Client: A tryptophan stands out on the helical face I want to bind. The target is a bacterial DUF6900 domain-containing protein: MTHPTLDHIAQTILGLETLDTRNSDRLDFHDLAVWNIKAALQAAFEAGQQASKKPRQTSQKRVAKPAE

The starting design is a 94-residue minibinder: SLRAKRRLGRRIDELEAAVRAGDPDRTIRRIEQVIQALEPFLEDVVMRVIHQLGQELLALSRRARAEDTPRGRALILRIGRSLAGMARRALAAQ

Folding the sequences together gives this model.
């Protein structure tokens, strides 16, 4: 099953067409710099945090960052 | 905005050109300019992460340049190619 956010991150930061298996060595095996891997994992983590903060309610607008 | 997208596209084009020319000093300058051109997009998580990585890679490129070795110069060009690719794919998704 595709995950649109993870696919987007893979396509932009890693340059991968898909995370699905394509039964093709060219499409399934990649040499990736560790900095690209780190950035992709960071983006996925932050995207997941953003999703968990979003209210499911119809409650609209609020300032995203509380005051200290 | 459309103006910010066009500016980023131009900076990416210039970075790609510096890499193709094999010019490490120009590549470092263009890396910095791409990082600056990413600033209007930082509400997007992917753009923010690319920007943060870009700053780290700029620092690495500068250290590699100071060592002034063939390996360091090749690393700078590889970094430039990597950043240009990420930024262009992310821009296309905007």
């Amino acid at each position: 099953m595709t995950h649109p956010t993870l696919d987007h991150i893979a396509q932009t930061i890693l340059g991968l067409e898909t995370l699905d298996t394509r039964n093709s060595d060219r499409l399934d095996f990649h040499d990736l710099a560790v900095w690209n891997i780190k950035a992709a994992l960071q983006a996925a983590f932050e995207a997941g945090q953003q999703a968990s903060k979003k209210p499911r309610q119809t409650s609209q607008k609020r300032v995203a960052k509380p005051a200290e | 905005s459309l103006r910010a997208k066009r500016r980023l596209g131009r900076r990416i084009d210039e970075l790609e050109a510096a890499v193709r020319a094999g010019d490490p000093d120009r590549t470092i300058r263009r890396i910095e300019q791409v990082i600056q051109a990413l600033e209007p997009f930082l509400e997007d998580v992917v753009m923010r992460v690319i920007h943060q990585l870009g700053q780290e890679l700029l620092a690495l490129s500068r250290r590699a340049r100071a060592e002034d070795t063939p390996r360091g110069r090749a690393l700078i060009l590889r970094i430039g190619r990597s950043l240009a690719g990420m930024a262009r794919r992310a821009l296309a998704a905007q």

How do they meet?

Consultant: The structures and binding effects here all come from a model, with no assay behind them. That tryptophan is the target's W35, surrounded by binder L53, L57, L75, I79 and S82. The binder's third and fourth helices also cover target T12, I13, A39 and A43, and form salt bridges to target K38 and E46.

Client: What does S82→W + A93→R do? Binder S82 hydrogen-bonds to target W35, and A93 grazes target H8.

Consultant: It gives a large predicted loss. The model finds no reliable bound arrangement, so there are no new contacts to read. A second tryptophan may crowd W35, but the arginine could also be responsible.

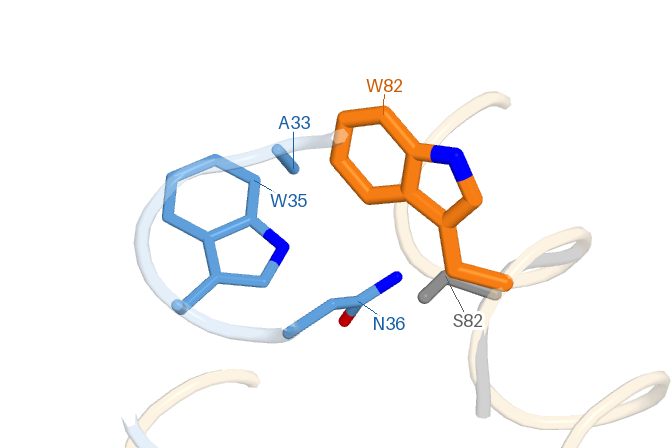
Binder S82→W beside target A33, W35 and N36, with the old side chain gray, the new one orange and the target's residues blue. Throughout, dashed lines are the polar contacts of just the one model drawn; only those that persist from model to model count as bonds in the text.

Client: And P24→L + S82→N? The same serine changes, along with a second-helix proline that has no regular target contact.

Consultant: Predicted binding is stronger, so this becomes the best design so far and both edits carry forward. N82 hydrogen-bonds to target W35 and N36 and rests against the tryptophan, though binder E56 loses its salt bridge to target K38. An amide reaches further than a hydroxyl and can both donate and accept hydrogen bonds, which may suit this spot. L24 stays off the target, but could act through the fold.

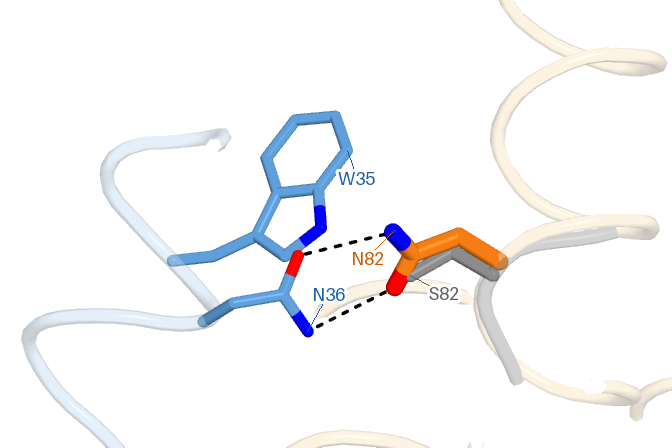
Binder S82→N with target W35 and N36.

Client: On that design, what about V46→S + R89→I? Binder V46 lies against target H8 and I13. R89 hydrogen-bonds to the backbone of target Q11 and T12 and leans on T12 and G15.

Consultant: This mutant is expected to be a much weaker binder, and its placement is uncertain. Isoleucine's side chain cannot make arginine's hydrogen bonds, and serine offers I13 little nonpolar surface. Either could matter.

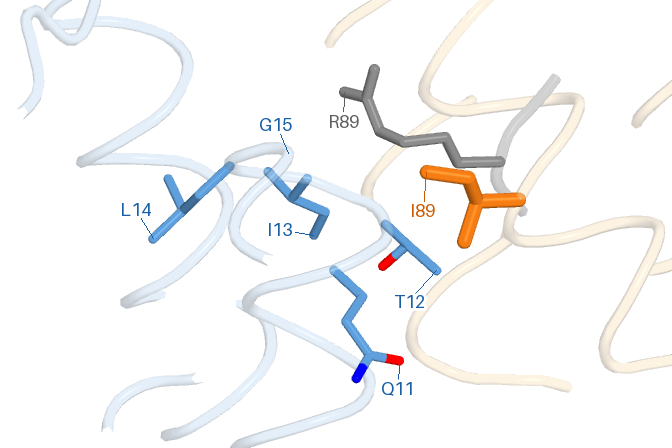
Binder R89→I near target Q11, T12, I13, L14 and G15.

Client: Suppose the pair is V45→E + R89→I. That replaces the same arginine and a binder valine that rests on target E46.

Consultant: The modelled interaction gets much weaker, again without a dependable pose. The shared edit casts suspicion on losing R89, although a glutamate beside target E46 could add charge repulsion.

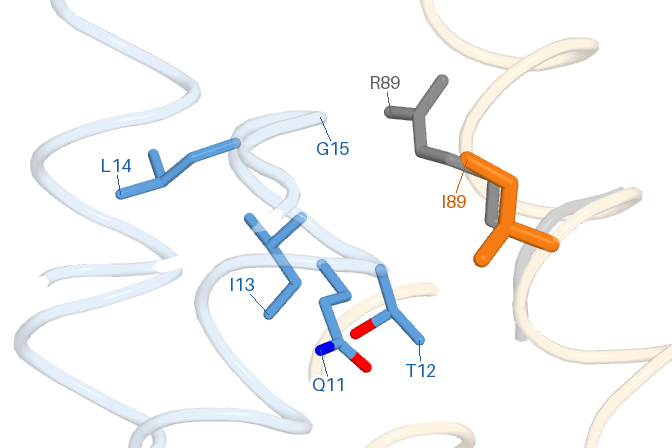
Binder R89→I shown with the target stretch from Q11 to G15.

Client: How does V45→T + N82→G fare? These alter the binder's contacts with target E46 and with W35 and N36.

Consultant: It comes out behind in the prediction. T45 only brushes target A43 and E46, and G82 keeps no consistent contact. Glycine removes the hydrogen-bonding side chain and tends to loosen helices, while threonine makes the other site more polar. Both may contribute.

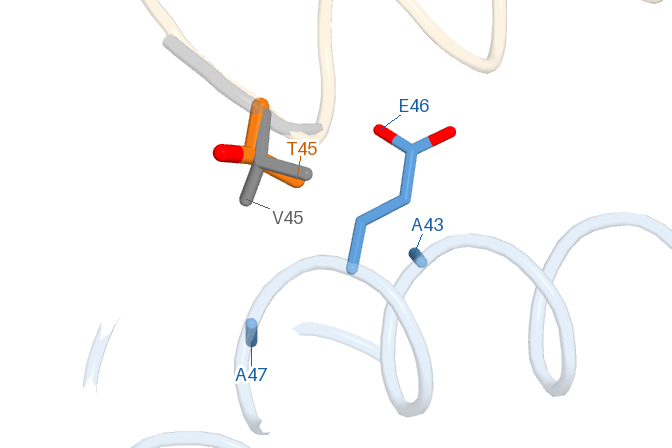
Binder V45→T beside target A43, E46 and A47.

Client: What about D68→G + N82→S? Binder D68 is a loop residue with no stable target contact, and N82 is the partner of target W35 and N36.

Consultant: Predicted binding is weaker. G68 remains off the interface, and S82 just skims W35 and N36, while the bridge from binder E56 to target K38 returns. This supports asparagine over serine, though the loop edit prevents a clean comparison.

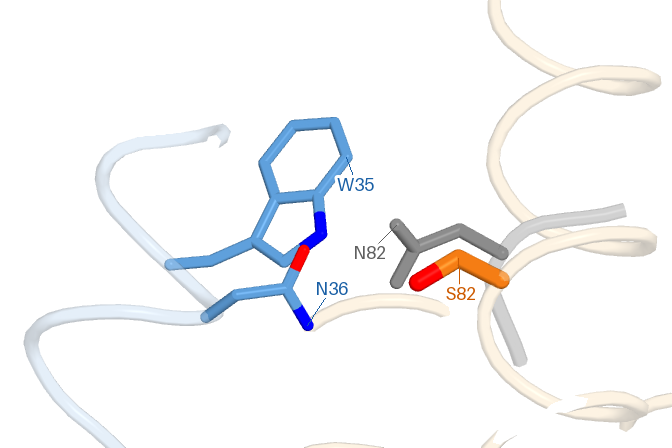
Binder N82→S with target W35 and N36.

Client: Take Q52→S + L60→M. Binder Q52 hydrogen-bonds to target Q42, and L60 only just reaches W35.

Consultant: The prediction is about level with the best design so far, which stays in place. S52 lets go of the target. M60 settles against W35, as a flexible sulfur-containing chain often does with an aromatic ring, but N82 no longer presses on that ring. The changes may cancel, or each may count for little.

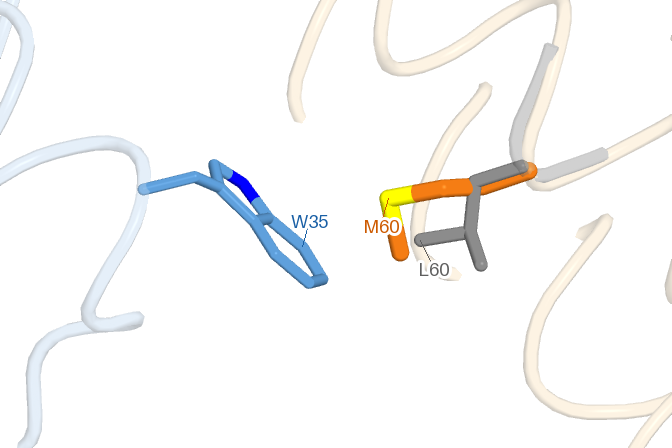
Binder L60→M next to target W35.

Client: And M86→S + A90→Y? Binder M86 covers target I13, and A90 sits against target T12.

Consultant: That mutant falls far behind in the prediction. S86 hydrogen-bonds to the I13 backbone in place of the nonpolar contact, and Y90 makes only glancing contact with H8 and T12. I suspect I13 needs hydrophobic cover, or tyrosine is too large for alanine's place, or both.

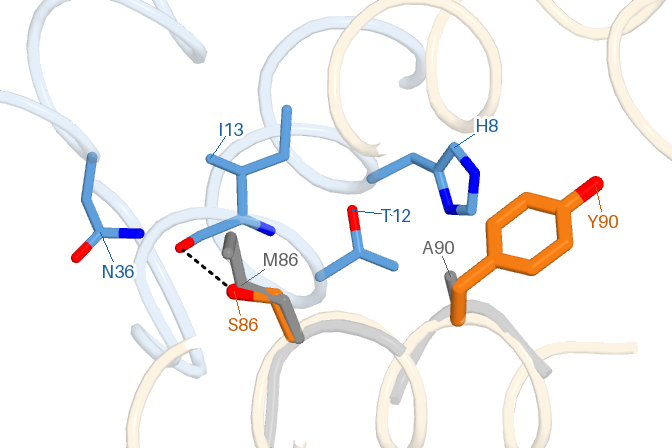
Binder M86→S + A90→Y with target H8, T12, I13 and N36.

Client: What happens with V45→I + Q52→E? The old binder residues touch target E46 and Q42, respectively.

Consultant: Predicted binding is essentially unchanged. I45 spreads across target A43, E46, A47 and Q50, E52 has no lasting contact, and N82 stops leaning on W35. A larger nonpolar residue seems to fit at 45, but the wider contact brings this pair no net benefit.

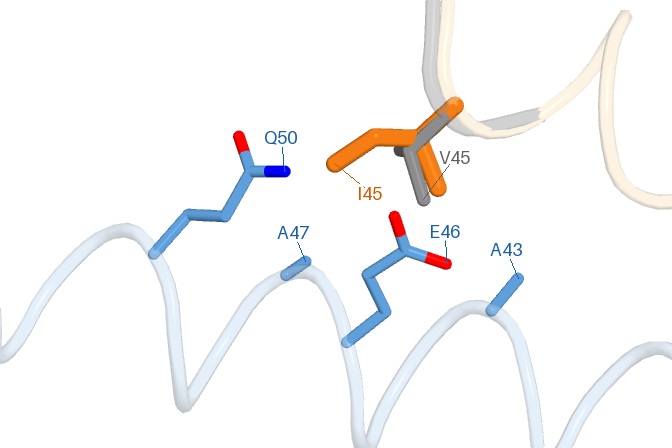
Binder V45→I beside target A43, E46, A47 and Q50.

Client: Consider L53→A + L60→R. Both binder leucines meet target W35, L60 only lightly.

Consultant: The modelled interaction holds about steady. A53 grazes target A39, R60 lies against W35, and binder E56 regains its bridge to K38. Arginine's long chain and flat charged end can both suit an aromatic ring, perhaps making up for the leucine removed at 53.

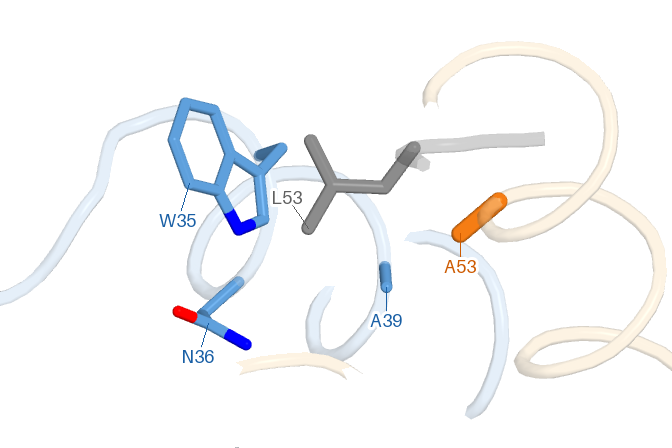
Binder L53→A near target W35, N36 and A39.

Client: What of V45→A + M86→F, which replaces the binder residues resting on target E46 and I13?

Consultant: It is a predicted loss. A45 no longer holds a contact, and F86 merely brushes target T12, I13 and N36. Binder A90 comes off T12, while L53 picks up A39. A rigid ring may fit less well than methionine, so hydrophobicity alone may not suffice, but the shortened residue at 45 could also explain it.

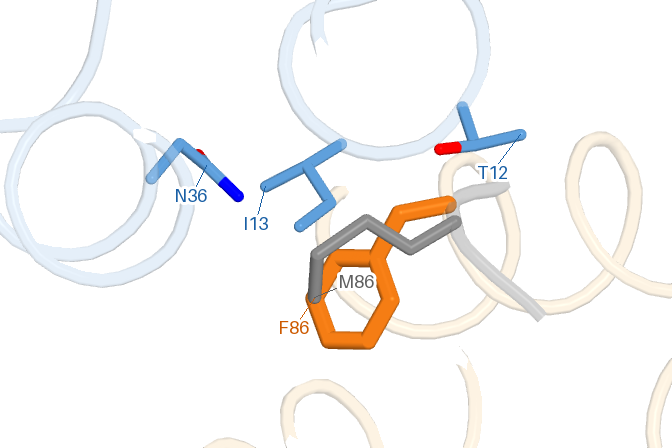
Binder M86→F with target T12, I13 and N36.

Client: How about N82→L + A90→Q? Binder N82 hydrogen-bonds to target W35 and N36, and A90 lies against T12.

Consultant: Predicted binding is far weaker, and the model cannot place the binder with confidence. Leucine is close to asparagine in size but lacks its polar groups, while glutamine may crowd T12. The pair does not separate these explanations.

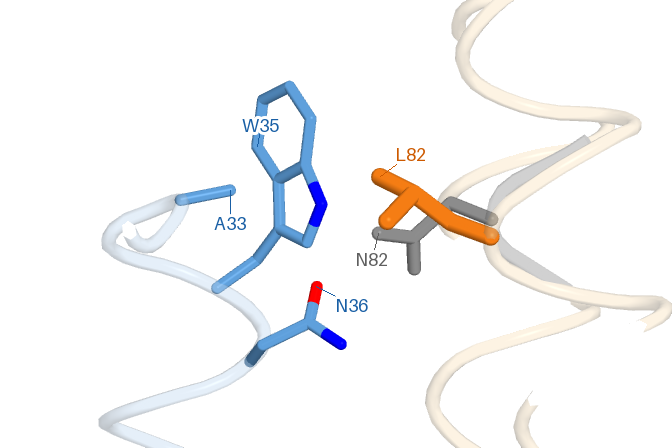
Binder N82→L beside target A33, W35 and N36.

Client: And L75→F + R89→E? Binder L75 now has only a faint contact with target W35, and R89 bonds to the backbone of target Q11 and T12.

Consultant: The modelled interaction gets much weaker. F75 meets W35, but binder I79 and N82 stop packing against it. E89 still touches T12, without the hydrogen bonds. Backbone carbonyls near a helix end favor a positive hydrogen-bond donor, so glutamate is probably a poor match. The phenylalanine may also disturb its neighbors.

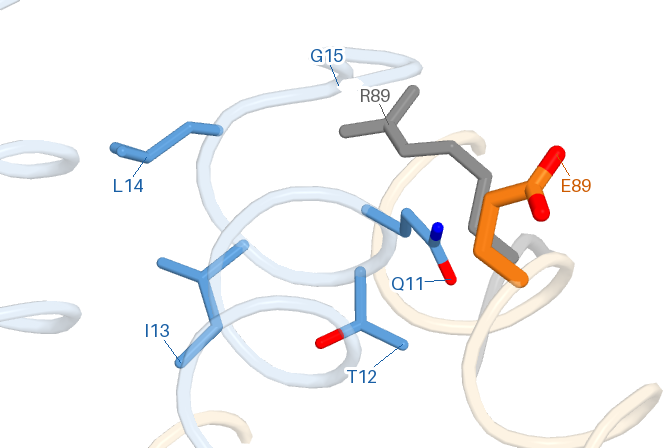
Binder R89→E near target Q11, T12, I13, L14 and G15.

Client: What does R3→E + L60→M give? Binder R3, in the first helix, has no persistent target contact, and L60 skims target W35.

Consultant: There is no real change in predicted binding. E3 stays off the interface, and M60 again lies against W35. That added contact does not appear to be enough by itself.

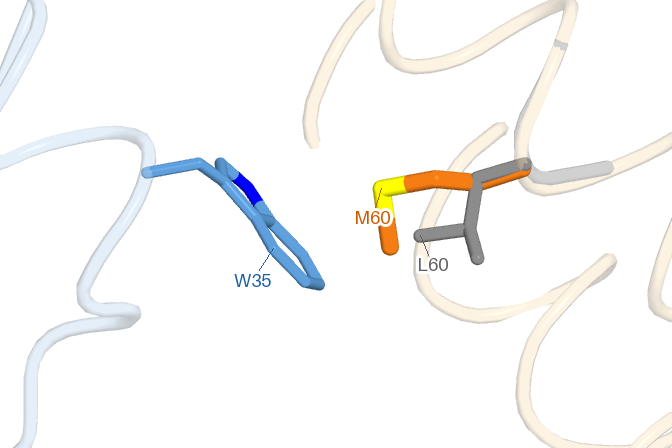
Binder L60→M with target W35.

Client: What about Q52→Y + R89→S? Both binder residues make hydrogen bonds, Q52 to target Q42 and R89 to the Q11 and T12 backbone.

Consultant: This is expected to be a far weaker binder. Y52 hardly reaches Q42. S89 keeps the Q11 bond and touches T12, but loses the T12 bond and the G15 contact. Binder L60 moves onto W35 as N82 eases off it. Other mutants replace Q52 with little net effect, whereas every one lacking R89 falls far behind in the prediction. The arginine's reach and charge probably matter, though it is never changed alone.

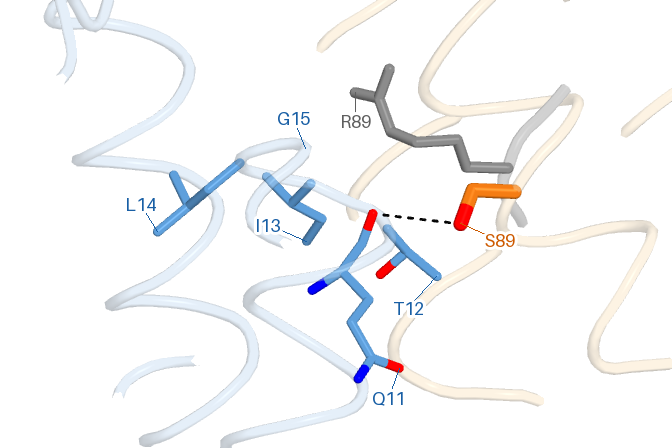
Binder R89→S beside the target stretch from Q11 to G15.

Client: And L53→T + L60→M? Binder L53 rests against target W35, with L60 at the edge of that ring.

Consultant: That is a predicted gain, and it becomes the best design so far. T53 fits against target A39, M60 lies on W35, and binder E56 recovers its bridge to K38. The other M60 mutants are level in the prediction, which points to threonine or to the combination. Perhaps a compact residue sits better over A39 while methionine takes over covering the tryptophan.

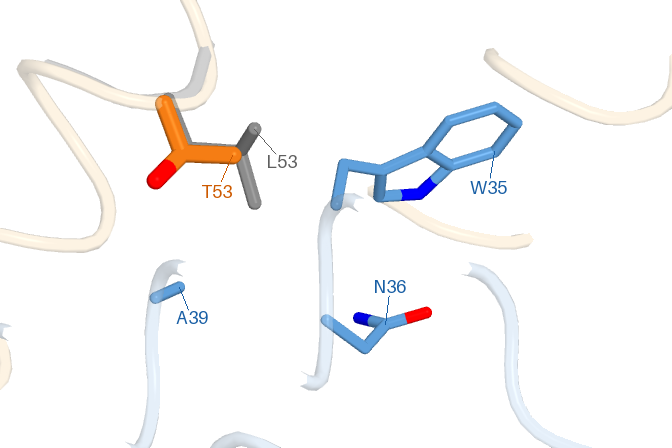
Binder L53→T with target W35, N36 and A39.

Client: Which design is best overall?

Consultant: The one carrying P24→L + L53→T + L60→M + S82→N. It comes out far ahead of the start in the prediction, with a confidently modelled interface. Its sequence is: SLRAKRRLGRRIDELEAAVRAGDLDRTIRRIEQVIQALEPFLEDVVMRVIHQTGQELLAMSRRARAEDTPRGRALILRIGRNLAGMARRALAAQ

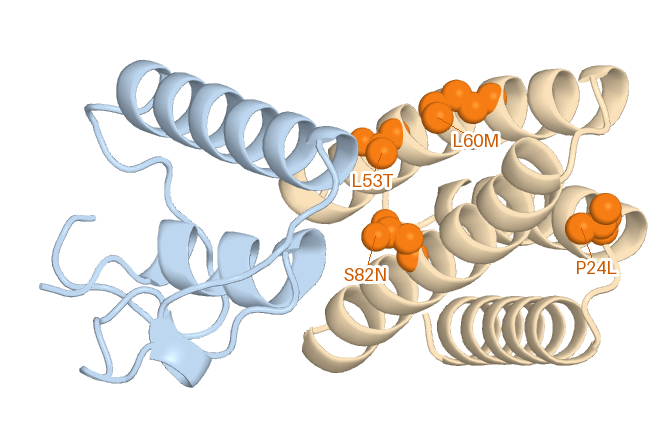
The whole final complex, with the target pale blue, the binder pale orange and the side chains that differ from the start as orange spheres.

Client: So what does this target want from a binder?

Consultant: The predictions favor nonpolar cover for target W35 from binder L57, M60 and I79, with an amide at 82 bonding to W35 and N36. At the target's Q11 and T12 backbone, they favor a long, positive hydrogen-bond donor, R89, with a small A90 alongside. Target I13 takes the hydrophobic V46, I50 and M86 of the binder, and target A39 takes the compact V49 and T53. Binder V45, or an isoleucine there, lies against target E46, while binder R48 and E56 pair with target E46 and K38. Binder 52 looks more forgiving.

Because the edits come in pairs, the cautions are inferences. The predictions argue against replacing R89, swapping N82 for a tiny or hydrophobic residue, enlarging A90, and putting small polar residues or a rigid ring against I13. Extra contact is no guarantee of a predicted gain, especially around W35, where one side chain's advance often comes with another's retreat.